# Mutating a nanobody against mouse FKBP10

The starting design is a nanobody that sits against its target using all three binding loops (CDRs) and part of its framework. The target is an FKBP-type domain of mouse FKBP10, a peptidyl-prolyl cis-trans isomerase. All structures and binding effects described here are computed, and none is measured.

Target sequence: GDFVRYHYNGTFEDGKKFDSSYDRSTLVAIVVGVGRLITGMDRGLMGMCVNERRRLIVPPHLGYGSIGVAGLIPPDATLYFDVVLLDVW

Starting nanobody: QVQLVESGGGVVQPGRSLRLSCAASGFNFSKNNMGWYRQAPGKQRELVASIRSDGSSTYYADSVKGRFTISRDNSKNTMYLQMNSLKPEDTAVYYCAKVDFVDRGLPKYVWGQGTQVTVSS

Structure prediction before any mutation:
């Protein structure tokens, strides 16, 4: 239920980037633990300290599953997130 | 308002071909990646093929590689799926999709109504 602000880089297993908050020059600001993020990210942000860096490995069942995201994320992809938590409220 | 309308489905014998079309409106089609999904009864909807805004294909499911070809015509706001050598396991409702990848979170899918493809003898 905490409100957080964070930066992230998202990559596939081979290291190719699929998304990054740095590319948009905008922090992600969201309430965690309430299902607004993919489960792996939602769980992975819980318990982080301000200024903590964490690498999350998100298997498909905690990510985008078999449905994927057309043009961006293939089915059954494992996703790697490098996250920096900047604020917690 | 975003609209996606699929057409071209039908009942065909194994080994035959069908071509599906997806007419798009209400958004800038030429700047959007698009995909074809399918859903067989009792199964989850799965991505079959995807195509980038520039026309390059980015994905084919292993079960359809070499048989299906995705394409698009940006001048007509239309995406296509050419389905050759159809098999009974291709039987499904086929959906055209636009996916908005909303800021670092859950994707938002816009679906068409679907078109039924049935492959049986």
């Amino acid at each position: 239920g905490d409100f957080v602000r964070y930066h992230y880089n998202g990559t596939f297993e081979d290291g190719k980037k699929f998304d990054s908050s740095y590319d948009r020059s905008t922090l992600v600001a969201i309430v965690v633990g309430v299902g607004r993020l993919i489960t792996g990210m939602d769980r992975g942000l819980m318990g982080m300290c301000v200024n903590e860096r964490r690498r999350l490995i998100v298997p498909p069942h905690l990510g985008y599953g078999s449905i994927g995201v057309a043009g961006l994320i293939p089915p059954d992809a494992t996703l790697y997130f490098d996250v920096v938590l900047l604020d917690v409220w | 308002q975003v609209q996606l309308v699929e057409s071209g489905g039908g009942v065909v014998q194994p080994g035959r071909s069908l071509r599906l079309s997806c007419a798009a409106s209400g958004f800038n089609f030429s700047k959007n990646n698009m995909g074809w999904y399918r859903q067989a009864p009792g199964k989850q909807r799965e991505l079959v093929a995807s195509i980038r805004s520039d026309g390059s294909s980015t994905y084919y499911a292993d079960s359809v590689k070499g048989r299906f070809t995705i394409s698009r015509d940006n001048s007509k706001n239309t995406m296509y799926l050419q389905m050759n050598s159809l098999k009974p396991e291709d039987t499904a409702v086929y959906y055209c999709a636009k996916v908005d990848f909303v800021d670092r979170g859950l994707p938002k899918y816009v679906w068409g109504q679907g078109t039924q493809v049935t492959v049986s003898s």

Numbering runs sequentially along each chain and follows no antibody scheme. The target's loop from I67 to P75 rests against binder N33, Y37, L47, S50, Y59, V99, Y109 and W111. The binder's CDR3 reaches further: F101, G105 and P107 gather around target Y64, R104 meets target V28, and L106 lies against target R36, L37 and I38. Every mutation is in the binder.

## Round 1: V102D

What does a negative charge in CDR3 do? V102D ranks lower than the starting design. The valine has no steady target contact, yet the aspartate variant cannot be placed reliably, so the contacts leave this loss unexplained.

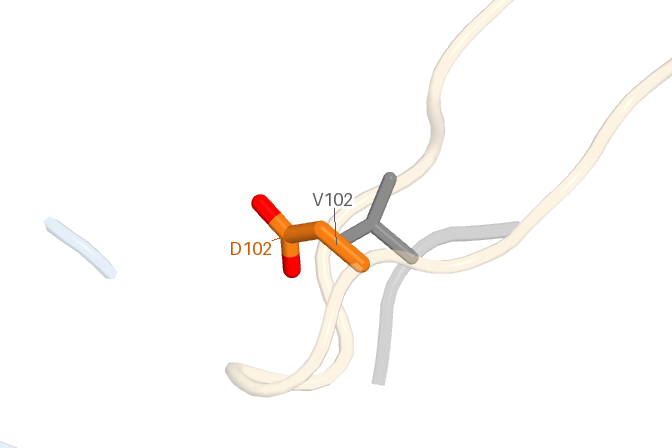
V102D, with no target residue near enough to draw; close-ups show the old side chain in gray, the new in orange and target residues in blue. Each close-up shows one of several predicted models, with close polar atoms joined by dashes; the discussion ignores those that don't recur across predictions.

## Round 2: Y109R

Can arginine stand in for a CDR3 tyrosine? Predicted affinity falls with Y109R. The tyrosine rests on target I67 and hydrogen-bonds to the backbone of target G68. The variant's pose is uncertain, but a flexible, charged chain probably covers the isoleucine less well than a ring.

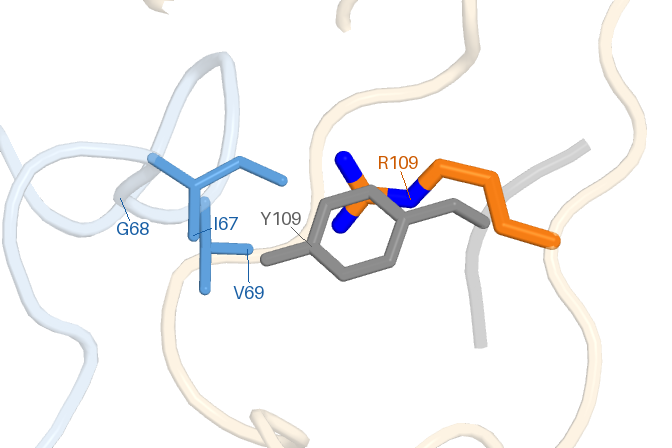
Y109R overlaid on the earlier pose, beside target I67, G68 and V69.

## Round 3: D103K

Does reversing a CDR3 charge matter? D103K ranks about the same and is not kept. Neither side chain touches the target steadily, which fits the indifference.

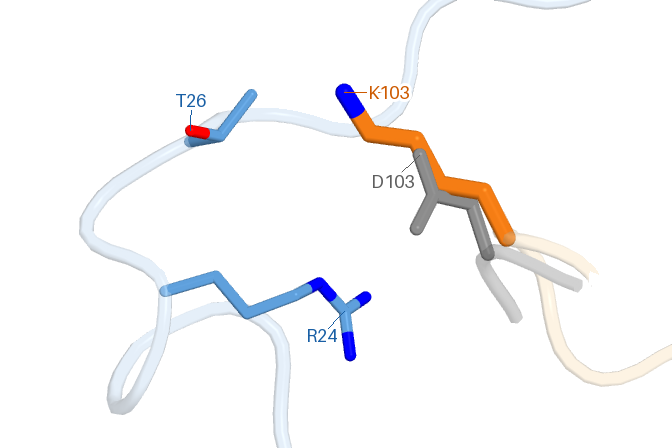
D103K with target R24 and T26.

## Round 4: P107W

Would a large aromatic ring serve in place of CDR3's proline? P107W ranks lower. The proline nestles against target Y64 and V69, while the variant finds no dependable pose. Tryptophan may be too bulky, or the loop may need proline's rigidity.

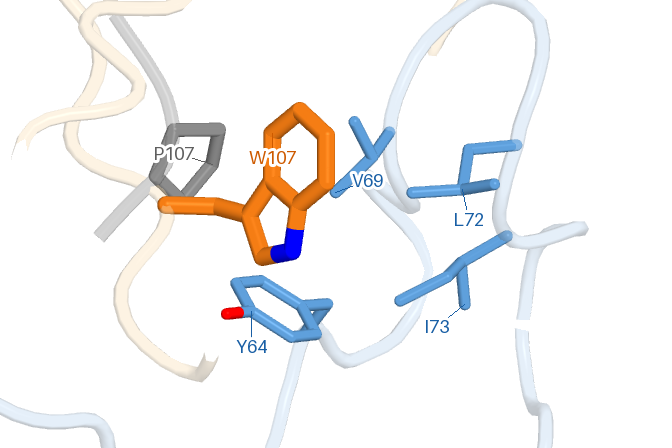
P107W with target Y64, V69, L72 and I73.

## Round 5: S50H

How does histidine fare in CDR2? Predicted affinity is lower with S50H. The serine sits against target A70 and hydrogen-bonds to the backbone of target G71. Histidine can hydrogen-bond too, but its ring may not fit, and the variant's placement is unclear.

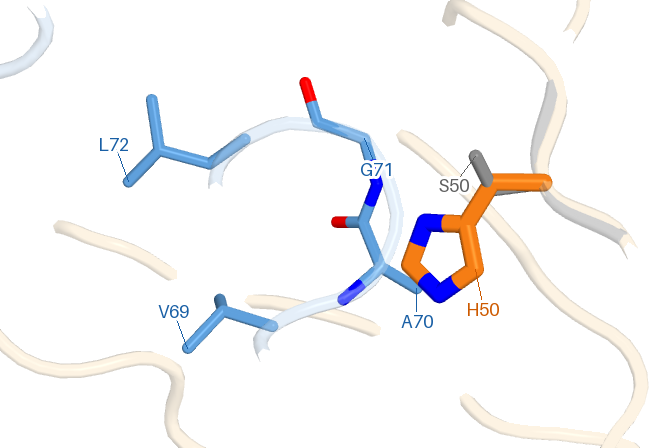
S50H overlaid on the earlier pose, near target A70 and G71.

## Round 6: F101L

What if CDR3's phenylalanine becomes leucine? Predicted affinity rises sharply, and F101L gives the new running best. Phenylalanine touches target D19, Y64 and L72, whereas leucine touches Y64 and V69.

The neighbours shift as well. Binder R104 gains packing and a salt bridge with target D19, binder D103 reaches target V28, and binder L106 leaves target R36. The smaller hydrophobic side chain seems to let the whole loop settle differently.

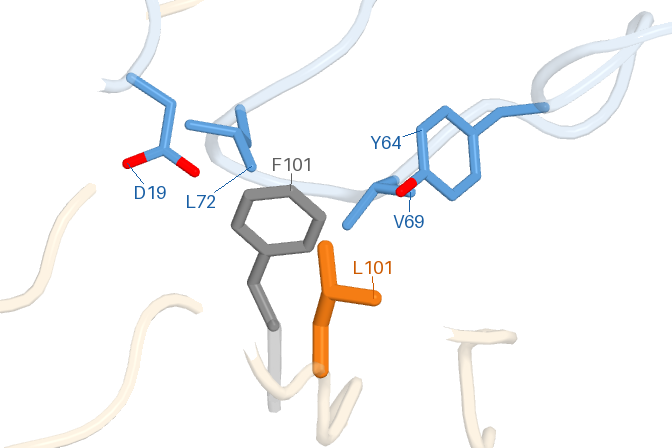
F101L with target D19, Y64, V69 and L72.

## Round 7: P107M

Is flexible methionine a match for the proline? P107M ranks far lower than the running best. The proline's contact with target Y64 gives way to an unreliable pose. Since tryptophan also loses, proline's compact shape or its restraint on the backbone probably matters.

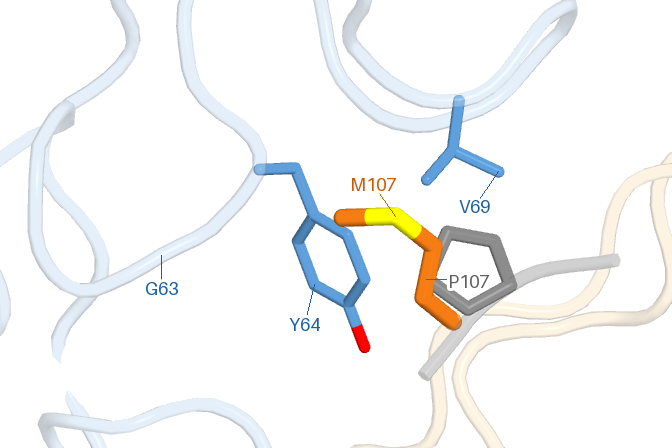
P107M with target G63, Y64 and V69.

## Round 8: Y109N

Could a small amide do the tyrosine's job? With Y109N, predicted affinity falls steeply. No trustworthy pose remains to show the packing on target I67 or the bond to G68. Asparagine, like arginine, lacks the hydroxyl-tipped ring that seems to supply both at once.

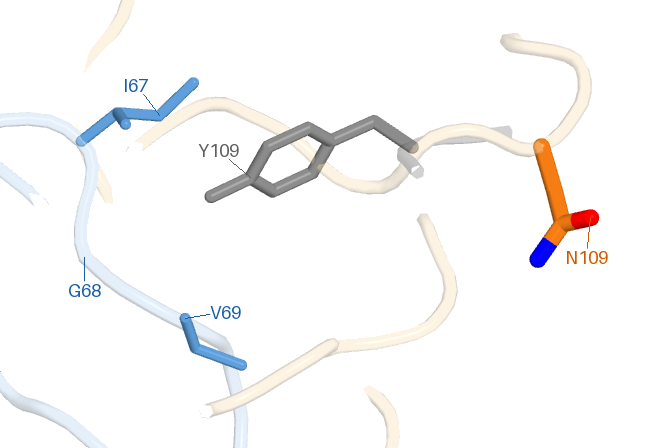
Y109N overlaid on the earlier pose, beside target I67, G68 and V69.

## Round 9: G105I

What happens when CDR3's glycine acquires a side chain? G105I ranks far lower. Glycine's backbone hydrogen-bonds to target Y64, while isoleucine only grazes target R36. Binder R104 also loses its hydrogen bonds to target I38 and Y64 and its packing on M41, and approaches the like charge of target R24. A branched residue probably distorts a turn that glycine permits.

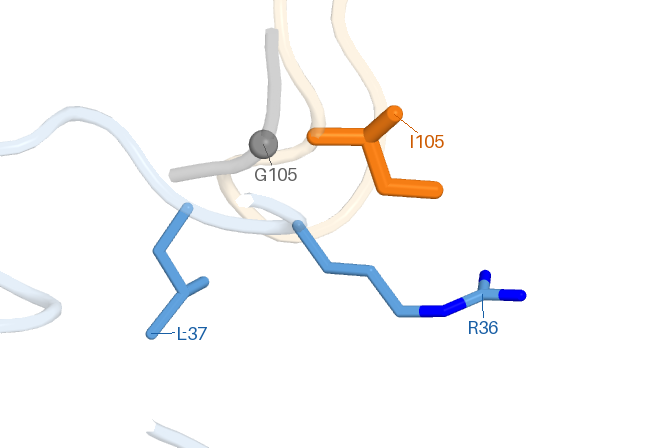
G105I with target R36 and L37.

## Round 10: S50W

Does tryptophan suit the serine's place in CDR2? Predicted affinity is far lower for S50W. The serine's contacts with target A70 and G71 give way to an unsettled pose. Together with histidine, this suggests there is little room for a ring.

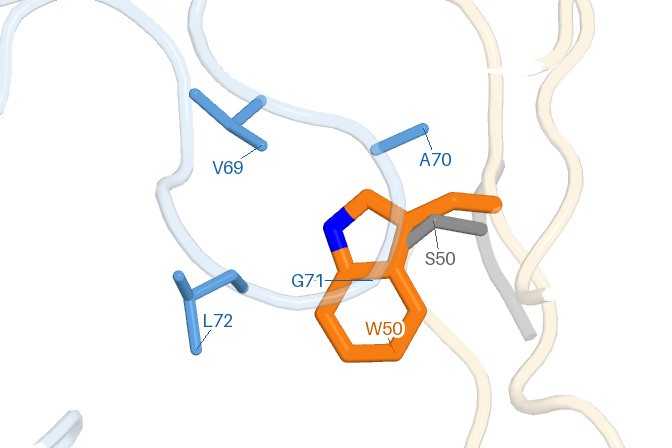
S50W with target V69, A70, G71 and L72.

## Round 11: R52F

What comes of trading CDR2's arginine for phenylalanine? R52F ranks far lower. The arginine merely brushes target G71, yet the variant cannot be placed with confidence. So light a contact does not explain so large a loss.

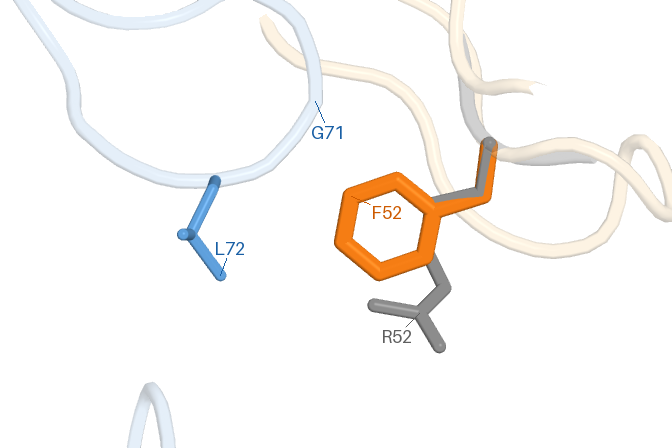
R52F overlaid on the earlier pose, near target G71 and L72.

## Round 12: R104G

What if CDR3's arginine loses its side chain altogether? R104G leaves predicted affinity about level and is not carried forward. The arginine touches target Y8, D19, M41 and F81, with a salt bridge to D19 and a hydrogen bond to Y64. Glycine keeps only the backbone hydrogen bond to target I38.

Binder D103 also loses target V28 and a salt bridge to target R24, while binder L106 regains target R36. That recovery, or a more pliable loop, may offset the losses. A side chain can look busy and still be dispensable.

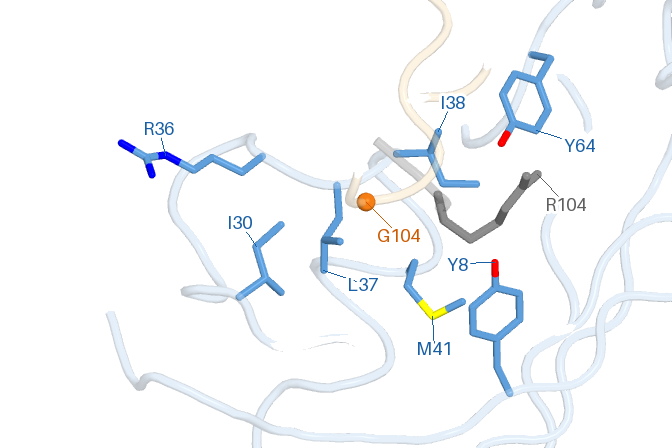
R104G with target Y8, R36, I38, M41 and Y64.

## Round 13: G35I

Can isoleucine replace this CDR1 glycine? Predicted affinity falls sharply with G35I. The glycine is just within reach of target A70, and the variant has no reliable pose. Added bulk may take up space that the target's loop needs.

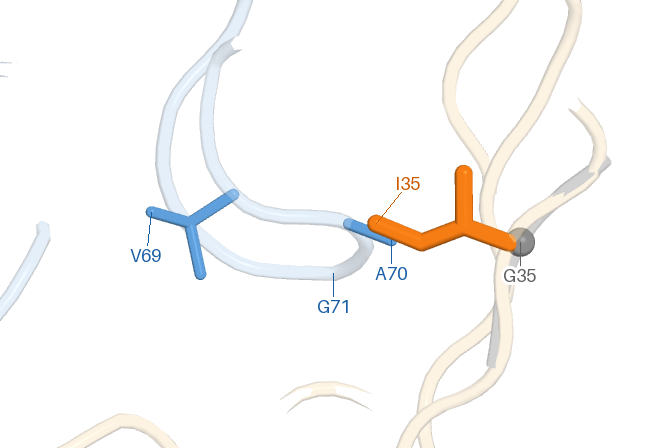
G35I overlaid on the earlier pose, near target V69, A70 and G71.

## Round 14: R52N

How does a polar replacement for CDR2's arginine compare? R52N ranks far lower. Again, a faint touch on target G71 gives way to an uncertain pose. With both replacements losing, arginine's charge or length may matter in a way the contacts do not show.

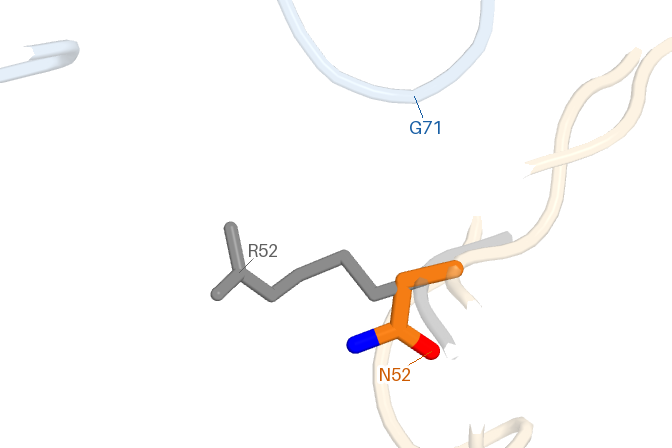
R52N with target G71.

## Round 15: V102D

What does aspartate do with leucine now beside it? This time V102D ranks higher, and it joins F101L in the running best. The valine has no steady contact, and the aspartate only skims target D19 and R24.

Elsewhere, binder L101 adds target D19 and L72, and binder V99 adds target A70. Binder D103 gives up target V28 and its salt bridge to R24, and binder R104 leaves target Y8. The gain is probably indirect, through a reseated loop. Set beside round 1, it shows that a mutation's effect can depend on its neighbours.

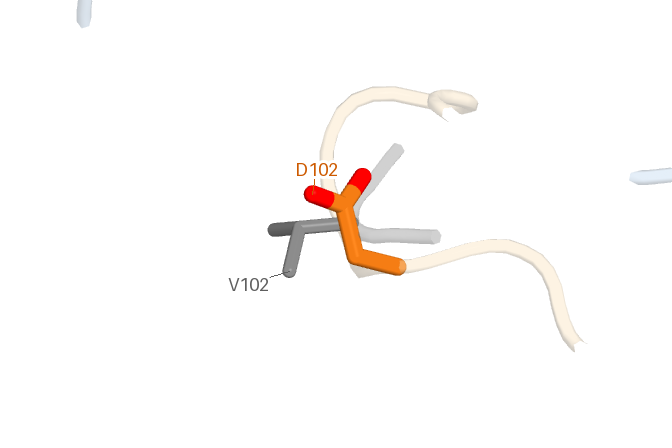
V102D, with no target residue close enough to be shown.

## Round 16: N33E

Is glutamate at home in CDR1? Predicted affinity is far lower with N33E. The asparagine lies against target G71 and hydrogen-bonds to its backbone, while the variant's position is unresolved. Glutamate is longer, charged and lacks the amide's hydrogen-bond donor, any of which could spoil the fit.

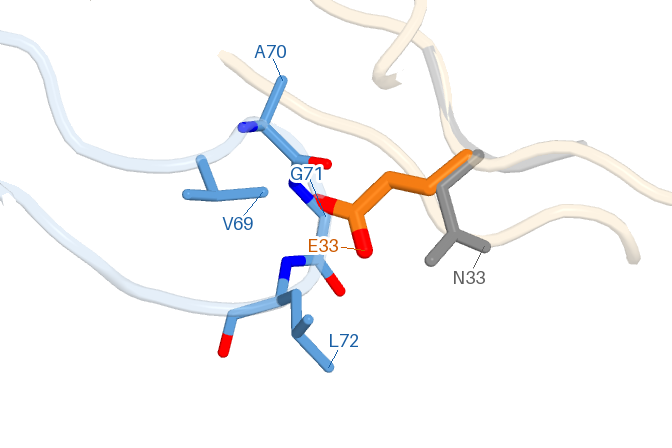
N33E overlaid on the earlier pose, near target A70, G71 and L72.

## Round 17: L101M

Are leucine and methionine interchangeable in CDR3? L101M ranks lower. Methionine keeps target Y64, V69 and L72 but loses D19, and binder V99 slips off target A70. With phenylalanine also trailing leucine, shape appears to count alongside hydrophobicity.

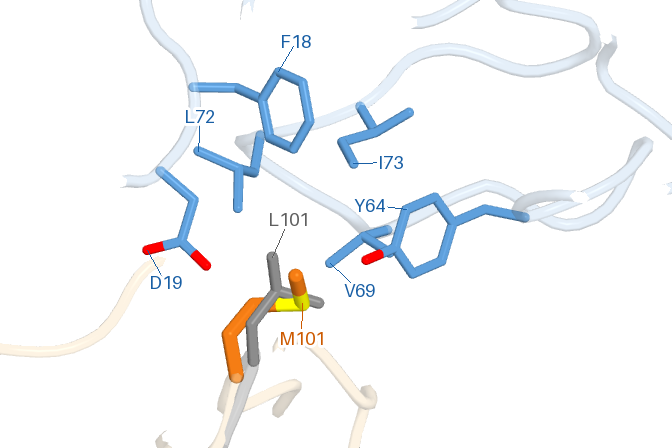
L101M with target D19, Y64, V69 and L72.

## Round 18: R104K

Does it matter which positive residue CDR3 carries? Predicted affinity rises with R104K, which enters the running best. By now the arginine lies against target I30 and L37. Lysine keeps both and adds V28, on a target strand, so its slender hydrocarbon stem may suit this nonpolar patch better.

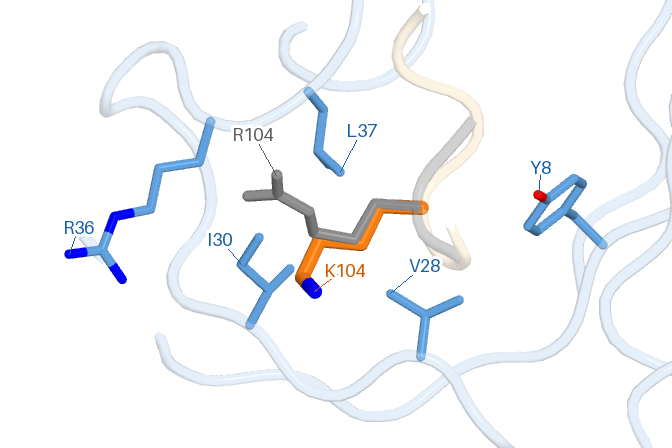
R104K with target V28, I30 and L37.

## Round 19: K104S

What about serine in the lysine's place? K104S ranks lower, so lysine stays. Packing on target V28, I30 and L37 fades to glancing touches, and binder D103 swaps packing on target R24 for a salt bridge. Serine is probably too short to cover the patch. Because glycine matches arginine in an earlier setting, the benefit seems specific to lysine's fit here and is no general reward for length.

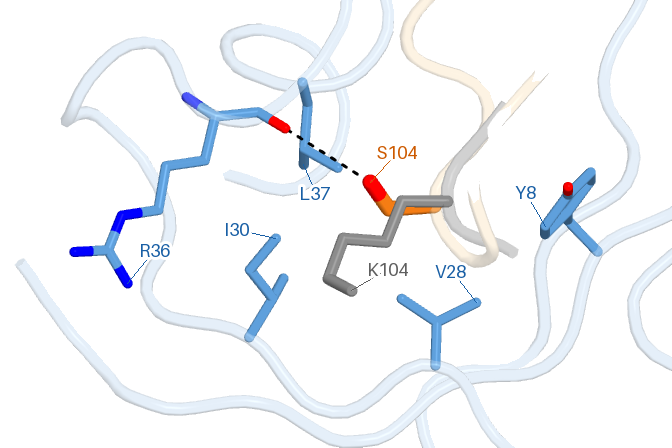
K104S with target V28, I30 and L37.

## The final design: F101L+V102D+R104K

The best design overall carries F101L+V102D+R104K, all in CDR3. It ranks far higher than the start, and its interface is predicted with confidence.

Final sequence: QVQLVESGGGVVQPGRSLRLSCAASGFNFSKNNMGWYRQAPGKQRELVASIRSDGSSTYYADSVKGRFTISRDNSKNTMYLQMNSLKPEDTAVYYCAKVDLDDKGLPKYVWGQGTQVTVSS

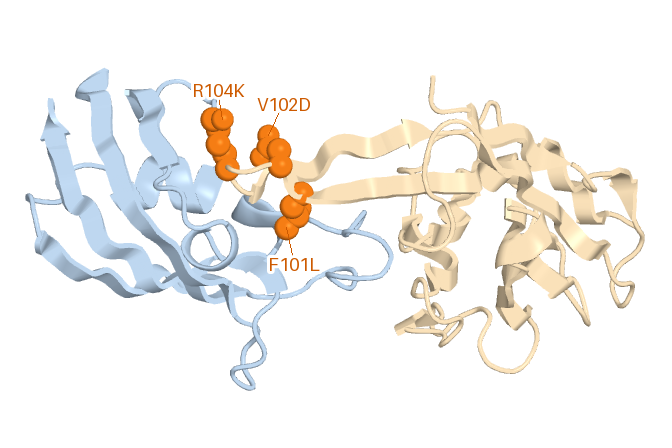
The final complex, with the target pale blue, the binder pale orange and the side chains of F101L+V102D+R104K as orange spheres.

## What this target wants from a binder

Along the target's I67 to P75 loop, the predictions favor close packing combined with hydrogen bonds to the backbone. On the binder, that means an amide at N33, a small hydroxyl at S50, a tyrosine ring at Y109 and no side chain at G35. They also favor keeping R52, despite its faint contact. Binder Y37, L47, Y59, V99 and W111 line this loop too, and L106 covers target L37 and I38, but none of these is varied.

Around target Y64, the predictions favor binder L101 for its branched hydrophobic shape, G105 for its backbone hydrogen bond and P107 for its compact ring. Binder K104 suits the nonpolar patch of target V28, I30 and L37, and binder D102 is favored with leucine at 101 but not with phenylalanine. In the binder, they argue against added bulk at 35, 50, 105 and 107, glutamate at 33, and trading the ring at 109 for a polar or charged chain.